Biochemist: Which surface of the target does this antibody Fv cover?

Structural biologist: A mostly helical patch, including a short loop, on an XRE family transcriptional regulator from Limosilactobacillus reuteri. All structures and binding effects here are computed, not measured.

Biochemist: The target sequence is MSKISNYLRNRRKELNMNQTQVAKQIKTSNRAISRHESGKRIPKLEALLEYSKIYHVSIYKLVDLRIEDIKEGETNDVNKNS

The starting Fv, numbered sequentially along each chain, is VH: QVQLQESGPGLVKPSETLSLTCTVSGFSVSSSFWHWVRQAPGKGLEWLGVIIFGELTDYNTPFTSRLTISVDTSKNQFSLKLSSVTAADTAVYYCARGWNGGPSHWGQGTLVTVSS VL: EIVLTQSPDFQSVTPKEKVTITCRASQSVSNYLHWYQQKPDQSPKLLIKHASTLASGIPSRFSGSGSGTDFTLTINSLEAEDAATYYCQQSNFNPLTFGQGTKLEIK

The predicted pose of the binder on its target:
């Protein structure tokens, strides 16, 4: 489970929002929110900035979590291929 | 080594627009986070906003109606415009390159006085 | 918006002393707390990132500690050039915010 996906799901719940409310505010689909929160899709920078605005979370925090997820994926890929 | 240099008028009349430019050398303005921060005389630091990778902006809430941050990639510059200024906007204005947590490399700062 | 409260506001210190400055956040900012030094008539300079990591080129007499809501900047054996105002800054929540500053002067 990715760090960014866990964080986004937990933060949404802390703010008492459902996925439909978030999708409406970010102007995206419920499917996109669901995929971000399940780890099936890593949010792009544009989406992270929108999450930052509506969740009142620093863009720096969200970028750090995304970078951590990328590093873990690259490390796993290197280990698998080496 | 990244270097930043603020430029613009040091005196602005009330109700007019404060306009500053930050010239960046040693790094591309399109490839990082670029901040504006100000400091009123004898006061602390106030974050104004950021432009990210030359296109995405976020502004501190009190400034969302008055502040615009933009880039000029051909000159490797980013700029601040603050409309409808008052004496409360008198401050030293800093531009800065971001790092993973906020401003890290700062320009020297430029004092802007709003005088009626 | 996260309020960062520094203590003390001002301190007059003797060279070679150990100096401690605190920063308290109104909510937990995890380790997303950073320290800056601003010498008179100069721009701020990053000292400590993420509570405890020394920024590049910063002397080892500077250190940081803490997490959550309570953070400390320590200067072991103060030097004359350390006379400055020190700011904490948080990057866990939007907007980014700074503490009110702590001014250190040399006796």
């Amino acid at each position: 489970m990715s760090k960014i996906s866990n964080y986004l799901r937990n933060r949404r719940k802390e703010l008492n929002m459902n996925q439909t409310q978030v999708a409406k505010q970010i102007k995206t689909s419920n499917r996109a929110i669901s995929r971000h929160e399940s780890g099936k899709r890593i949010p792009k920078l544009e989406a992270l900035l929108e999450y930052s605005k509506i969740y009142h979370v620093s863009i720096y925090k969200l970028v750090d979590l995304r970078i951590e997820d990328i590093k873990e994926g690259e490390t796993n890929d290197v280990n698998k291929n080496s | 080594q990244v270097q930043l240099q603020e430029s613009g008028p040091g005196l602005v009349k009330p109700s007019e627009t404060l306009s500053l430019t930050c010239t960046v050398s040693g790094f591309s303005v399109s490839s990082s986070f670029w901040h504006w921060v100000r400091q009123a005389p004898g006061k602390g630091l106030e974050w104004l906003g950021v432009i990210i990778f030359g296109e995405l902006t976020d502004y501190n809430t009190p400034f969302t109606s008055r502040l615009t941050i933009s880039v000029d990639t051909s000159k490797n510059q980013f700029s601040l415009k603050l409309s409808s200024v008052t004496a409360a906007d008198t401050a030293v204005y800093y531009c800065a390159r971001g790092w993973n947590g906020g401003p890290s490399h700062w320009g020297q700062g430029t004092l802007v006085t709003v005088s009626s | 918006e996260i309020v960062l409260t520094q203590s003390p506001d001002f301190q007059s210190v003797t060279p070679k002393e150990k100096v401690t400055i605190t920063c308290r956040a109104s909510q937990s900012v995890s380790n997303y707390l950073h320290w800056y030094q601003q010498k008179p008539d100069q721009s701020p300079k990053l000292l400590i990132k993420h509570a405890s990591t020394l920024a590049s080129g910063i002397p080892s007499r500077f250190s940081g500690s803490g997490s959550g809501t309570d953070f400390t900047l320590t200067i072991n054996s103060l030097e004359a050039e350390d006379a400055a105002t020190y700011y904490c800054q948080q990057s866990n929540f939007n907007p980014l915010t700074f503490g009110q500053g702590t001014k250190l002067e040399i006796k």

That is our first reference. What does light-chain N94L do?

Structural biologist: The asparagine lies against target H56 and V57, with a backbone hydrogen bond to H56. The variant is predicted to bind far worse. No reliable pose emerges, so contacts cannot explain why.

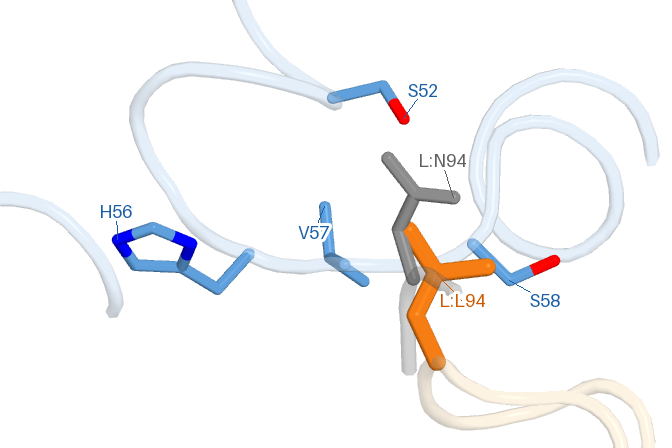
Light-chain N94L near target H56 and V57, with the old side chain gray, the new one orange and target residues blue. In every panel, a dashed line is a polar contact in that particular model; the text follows the consensus of the predictions, so the two can differ.

Biochemist: And heavy-chain G102M?

Structural biologist: The glycine grazes target Y60. Methionine is predicted to be harmful. The pose is uncertain, so crowding is only a guess.

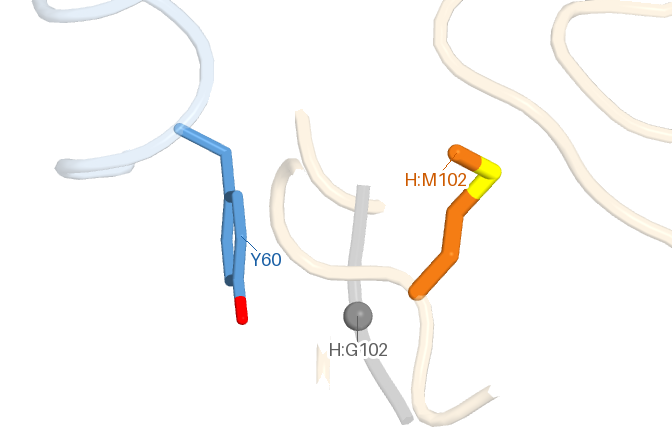
Heavy-chain G102M, overlaid on the earlier pose, beside target Y60.

Biochemist: What about heavy-chain G98D and W99Y with light-chain N31D?

Structural biologist: Both heavy-chain residues skim target Y60, while light-chain N31 makes no lasting contact. This variant is predicted to bind better and becomes the reference. Heavy-chain D98 rests against target Y60 and hydrogen-bonds to it; the other new residues have no steady partner. A carboxylate suits a tyrosine hydroxyl, which may explain the gain, though no substitution is isolated.

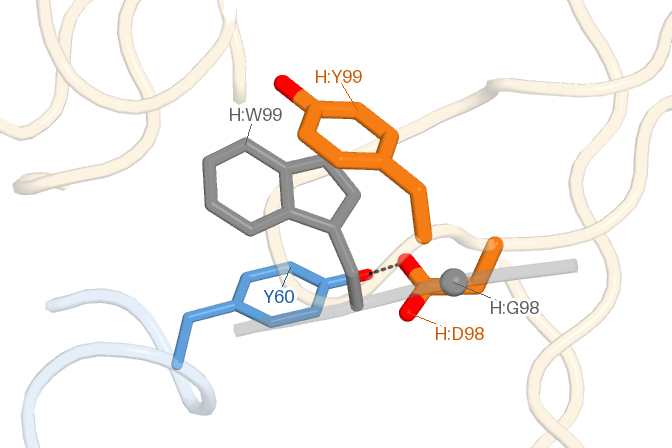
Heavy-chain G98D and W99Y beside target Y60.

Biochemist: How does heavy-chain G102D fare?

Structural biologist: The glycine still just brushes target Y60. Aspartate is predicted to be very harmful. It finds no stable contact, and light-chain Y32 leaves target Y60. Perhaps this loop needs a very small residue here.

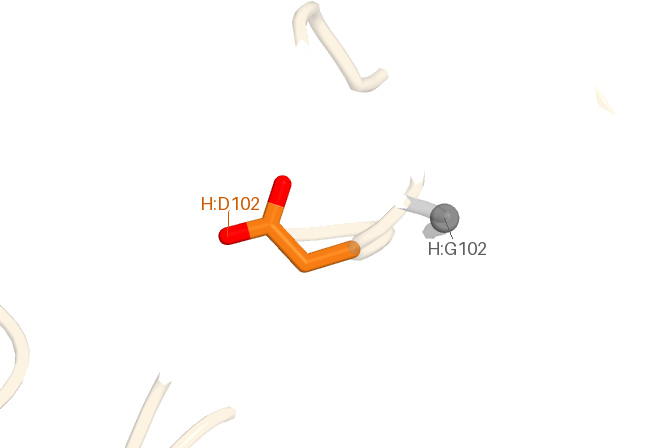
Heavy-chain G102D, with the old binder overlaid on the new pose.

Biochemist: Suppose heavy-chain F33L and I52V come with light-chain L96N.

Structural biologist: Heavy-chain F33 and light-chain L96 sit against target Y60, and heavy-chain I52 against target L49. The combination is predicted to bind much worse. Both heavy-chain replacements meet target V63 instead, and the asparagine hydrogen-bonds to target S58. Losing hydrophobic cover around Y60 is a plausible cost.

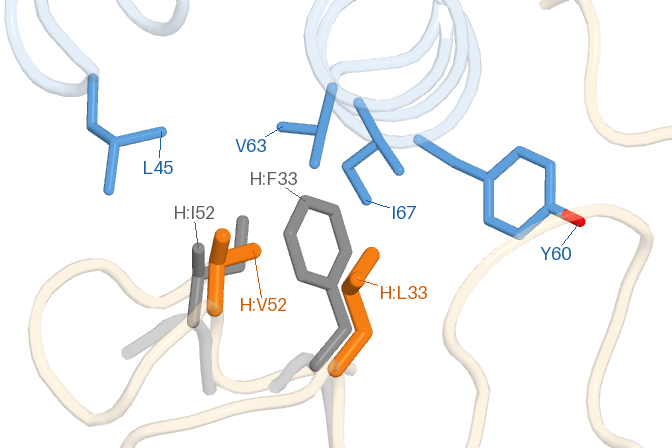
Heavy-chain F33L and I52V near target Y60 and V63, with the old binder overlaid on the new pose.

Biochemist: And heavy-chain I52L and L56I with light-chain L96T?

Structural biologist: Heavy-chain I52 touches target L49, heavy-chain L56 covers target L45, E46 and L49, and light-chain L96 meets target Y60. This set is predicted to be very harmful. It yields no dependable pose; side-chain shape may matter, but the blame cannot be divided.

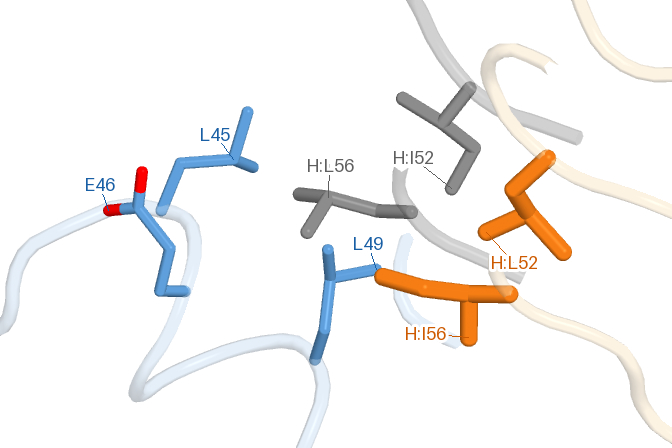
Heavy-chain L56I and I52L near target L45, E46 and L49.

Biochemist: What happens with light-chain F93L?

Structural biologist: The phenylalanine hardly reaches target H56, V57 and S58. Leucine is predicted to be harmless, without a gain, so the reference stays. It contacts target K53, and the ring seems dispensable.

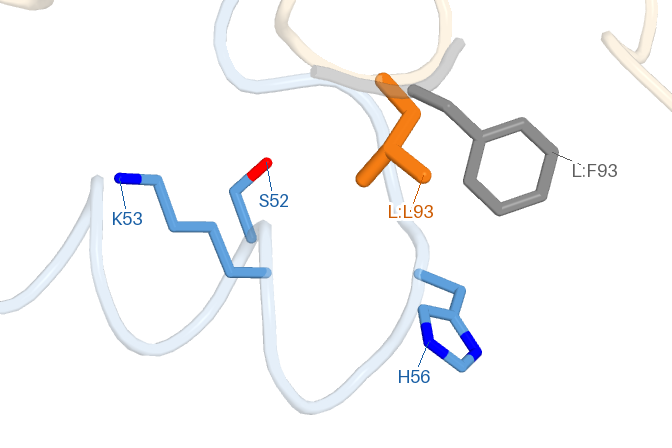
Light-chain F93L near target K53 and H56, with the old binder overlaid on the new pose.

Biochemist: And light-chain L96Y?

Structural biologist: The leucine rests on target Y60. With tyrosine, the Fv is predicted to bind far worse. The ring contacts target S58 and Y60, but heavy-chain H35 loses its hydrogen bond to Y60. The added bulk may disturb its neighbours.

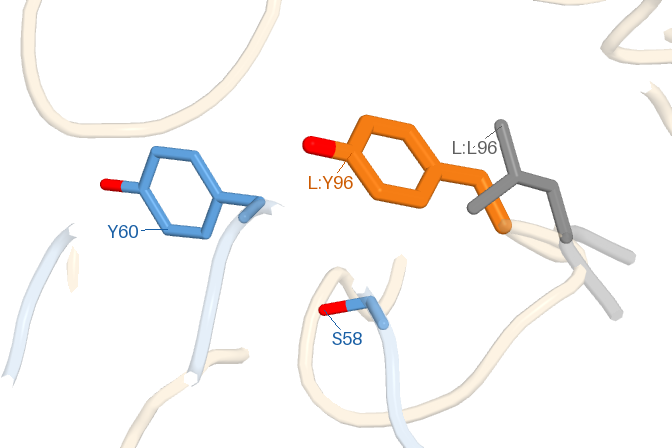
Light-chain L96Y beside target S58 and Y60.

Biochemist: What of heavy-chain N100I?

Structural biologist: The asparagine only grazes target Y60 and D64. The substitution is predicted to be very harmful. Isoleucine holds no contact, and light-chain Y32 parts from target Y60. A branched, nonpolar residue may suit this loop poorly.

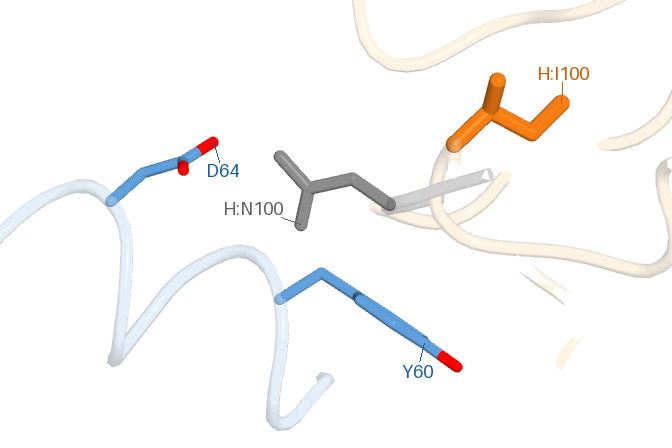
Heavy-chain N100I near target Y60 and D64.

Biochemist: How about light-chain F93Q?

Structural biologist: Again, the phenylalanine skims target H56 through S58. The variant is predicted to bind about equally well and is not kept. Glutamine hydrogen-bonds to target H56 and the pose shifts, with gains and losses that apparently cancel.

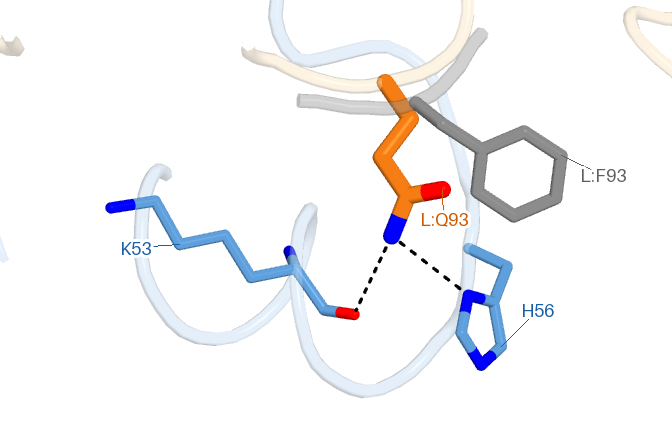
Light-chain F93Q near target K53 and H56, with the old binder overlaid on the new pose.

Biochemist: And heavy-chain D58L?

Structural biologist: The aspartate lies against target L49 and K53. Leucine is predicted to be harmful. It keeps those contacts, but the heavy-chain T57 backbone loses its hydrogen bond to K53, and heavy-chain E55 nears the like-charged target E46. A polar residue probably fits better beside the lysine.

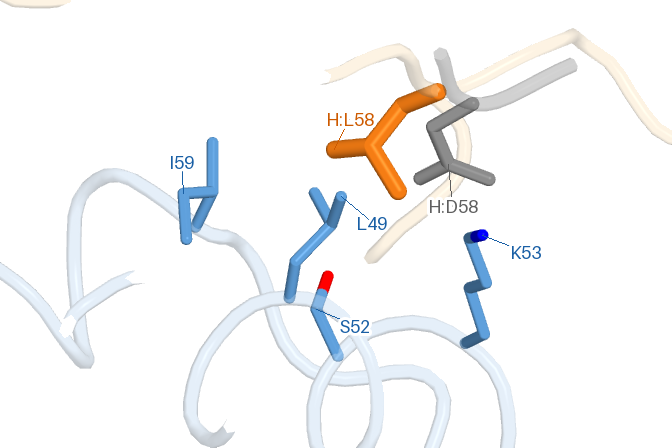
Heavy-chain D58L beside target L49 and K53.

Biochemist: What do light-chain N92Q and F93L do together?

Structural biologist: The asparagine pairs backbone to backbone with target S58, and the phenylalanine brushes that same loop. The pair is predicted to be helpful and gives the new reference. Both new residues contact target H56, glutamine hydrogen-bonds to its backbone, and heavy-chain F53 reaches target V63. Since F93L alone is neutral, the gain likely needs the glutamine, alone or with leucine.

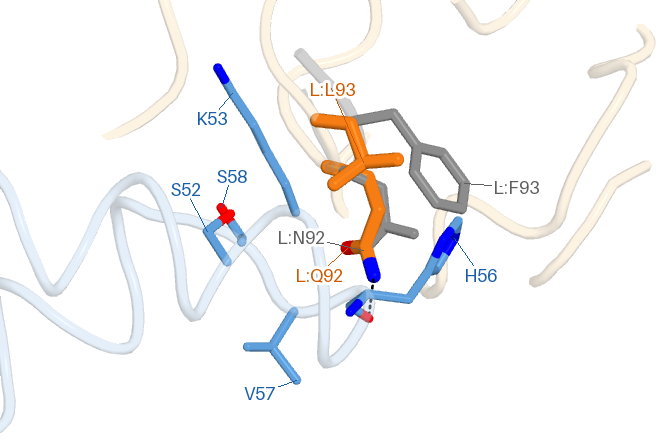
Light-chain N92Q and F93L near target H56 and S58, with the old binder overlaid on the new pose.

Biochemist: Now heavy-chain H35R, D58N and G102A?

Structural biologist: The histidine grazes target Y60, the aspartate touches target L49, and the glycine backbone hydrogen-bonds to Y60. Together the substitutions are predicted to be harmless, and the reference stands. In a shifted pose, asparagine contacts target L49 and K53, while arginine and alanine lack steady partners. A new backbone hydrogen bond from heavy-chain D98 to target Y60 may compensate.

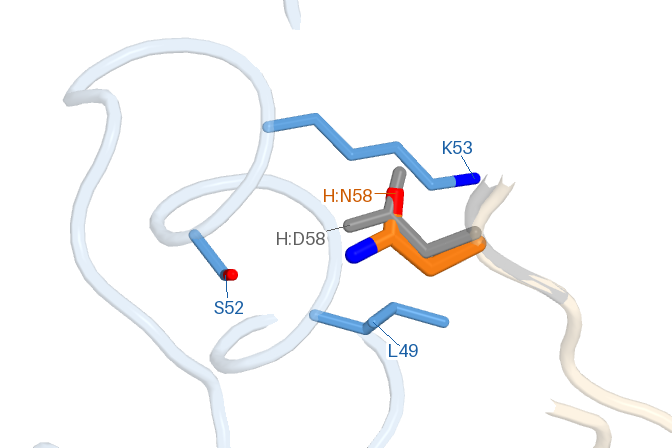
Heavy-chain D58N near target L49 and K53, with the old binder overlaid on the new pose.

Biochemist: And heavy-chain F33N and G54V with light-chain L93I?

Structural biologist: The phenylalanine covers target Y60 and V63, the glycine has no regular contact, and the leucine meets target H56. This variant is predicted to bind worse. Isoleucine keeps H56 and valine engages nothing, but asparagine scarcely reaches Y60, which loses hydrogen bonds to heavy-chain D98 and G102. I suspect the missing ring, though it is not isolated.

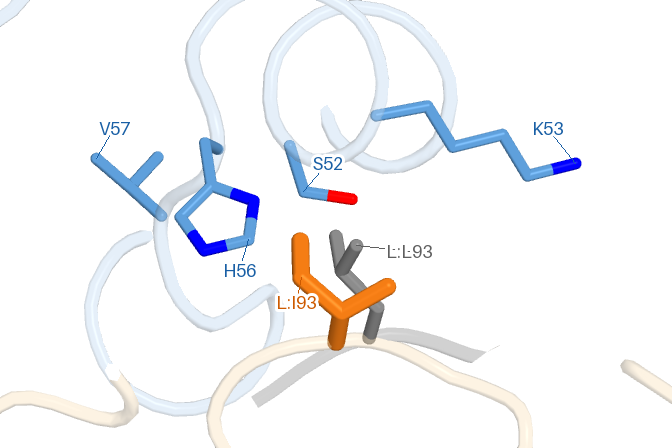
Light-chain L93I near target K53 and H56.

Biochemist: What does light-chain L96F do?

Structural biologist: In this reference, the leucine only brushes target Y60. Phenylalanine is predicted to be harmful. It makes fuller contact with Y60, so contacts do not explain the loss, but it echoes the tyrosine result.

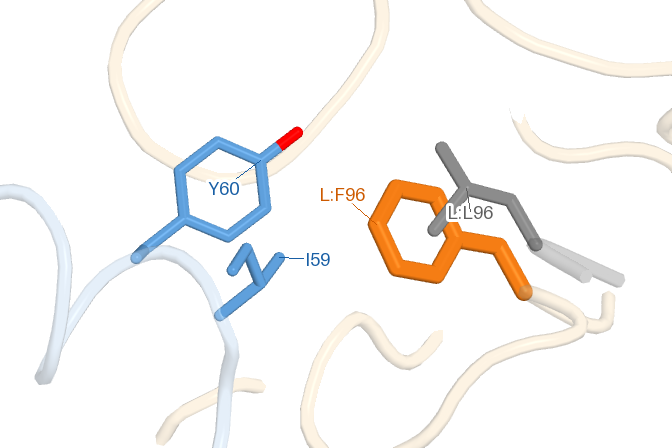
Light-chain L96F beside target I59 and Y60.

Biochemist: And heavy-chain D58A with G101Y?

Structural biologist: The aspartate sits on target L49, and the glycine skims target Y60. The variant is predicted to bind far worse. Alanine loses L49, tyrosine gets no firmer hold on Y60, and the heavy-chain G102 backbone loses its bond to Y60. Either substitution could be responsible.

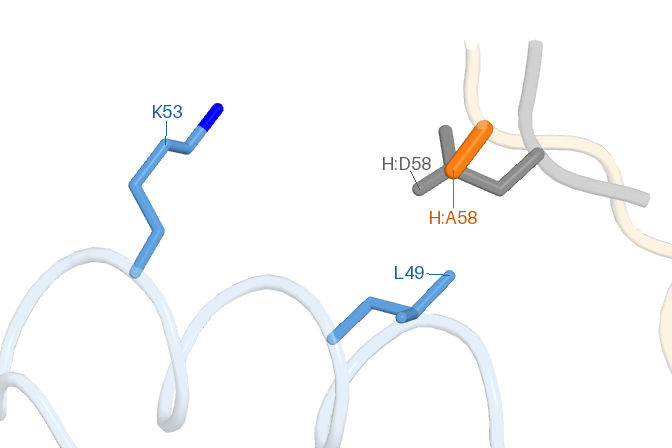
Heavy-chain D58A near target L49 and K53.

Biochemist: What about light-chain N94L on this reference?

Structural biologist: Here the asparagine lightly touches target L49 and I59. Leucine is predicted to be helpful and joins the reference. It settles against L49, a natural hydrophobic match. In the starting design this position faces target H56 and V57, so its changed surroundings probably explain the reversal.

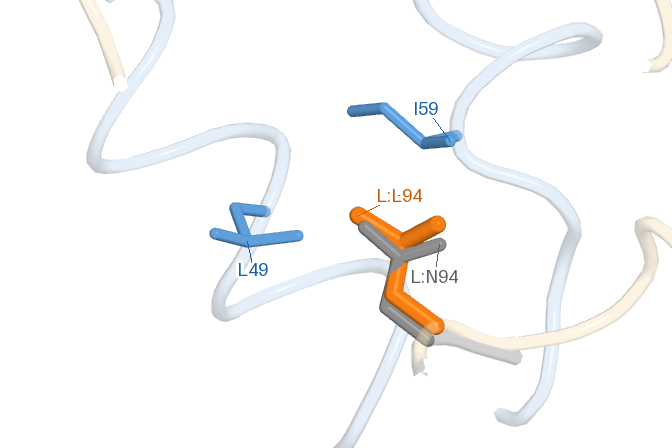
Light-chain N94L beside target L49 and I59.

Biochemist: And heavy-chain N100D with G101K?

Structural biologist: The asparagine hydrogen-bonds to target D64, and the glycine grazes target Y60. This pair is predicted to bind worse. Lysine lies along Y60 and forms a salt bridge with D64, but the new aspartate loses contact. Repulsion from D64, or losing glycine's flexibility, may outweigh the bridge.

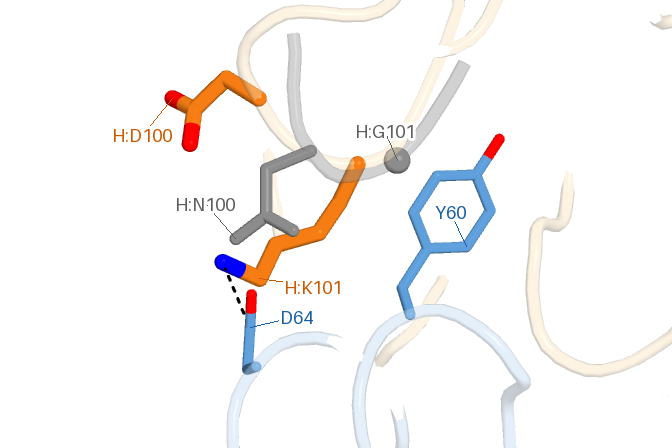
Heavy-chain G101K and N100D near target Y60 and D64.

Biochemist: Which design is best overall?

Structural biologist: The one carrying heavy-chain G98D and W99Y with light-chain N31D, N92Q, F93L and N94L. It is predicted to bind far better than the start, with a confidently modelled interface.

Its sequence is VH: QVQLQESGPGLVKPSETLSLTCTVSGFSVSSSFWHWVRQAPGKGLEWLGVIIFGELTDYNTPFTSRLTISVDTSKNQFSLKLSSVTAADTAVYYCARDYNGGPSHWGQGTLVTVSS VL: EIVLTQSPDFQSVTPKEKVTITCRASQSVSDYLHWYQQKPDQSPKLLIKHASTLASGIPSRFSGSGSGTDFTLTINSLEAEDAATYYCQQSQLLPLTFGQGTKLEIK

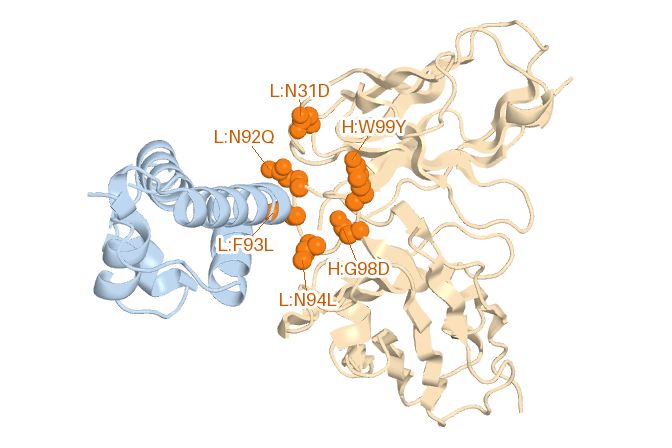
The final complex, with the target pale blue, the binder pale orange and side chains that differ from the start as orange spheres.

Biochemist: So what does this target want from a binder?

Structural biologist: The predictions favor surrounding target Y60 with an aromatic ring at heavy-chain 33 and hydrogen bonds from heavy-chain D98 and the G102 backbone. Target L45, L49 and V63 suit hydrophobic partners, here heavy-chain F53 and L56 and light-chain L94, the last only when it faces L49. The target loop is held by light-chain Q92 at H56 and the light-chain S91 backbone at S58, while light-chain 93 tolerates variety. Heavy-chain N100 offers target D64 a neutral hydrogen-bond donor, and heavy-chain 58 seems best kept polar.

They disfavor aromatic rings at light-chain 96, methionine or aspartate at heavy-chain 102, and nonpolar replacements at heavy-chain 58 or 100. An extra contact alone does not guarantee better predicted binding, and a substitution rejected in one setting can help once its neighbours change.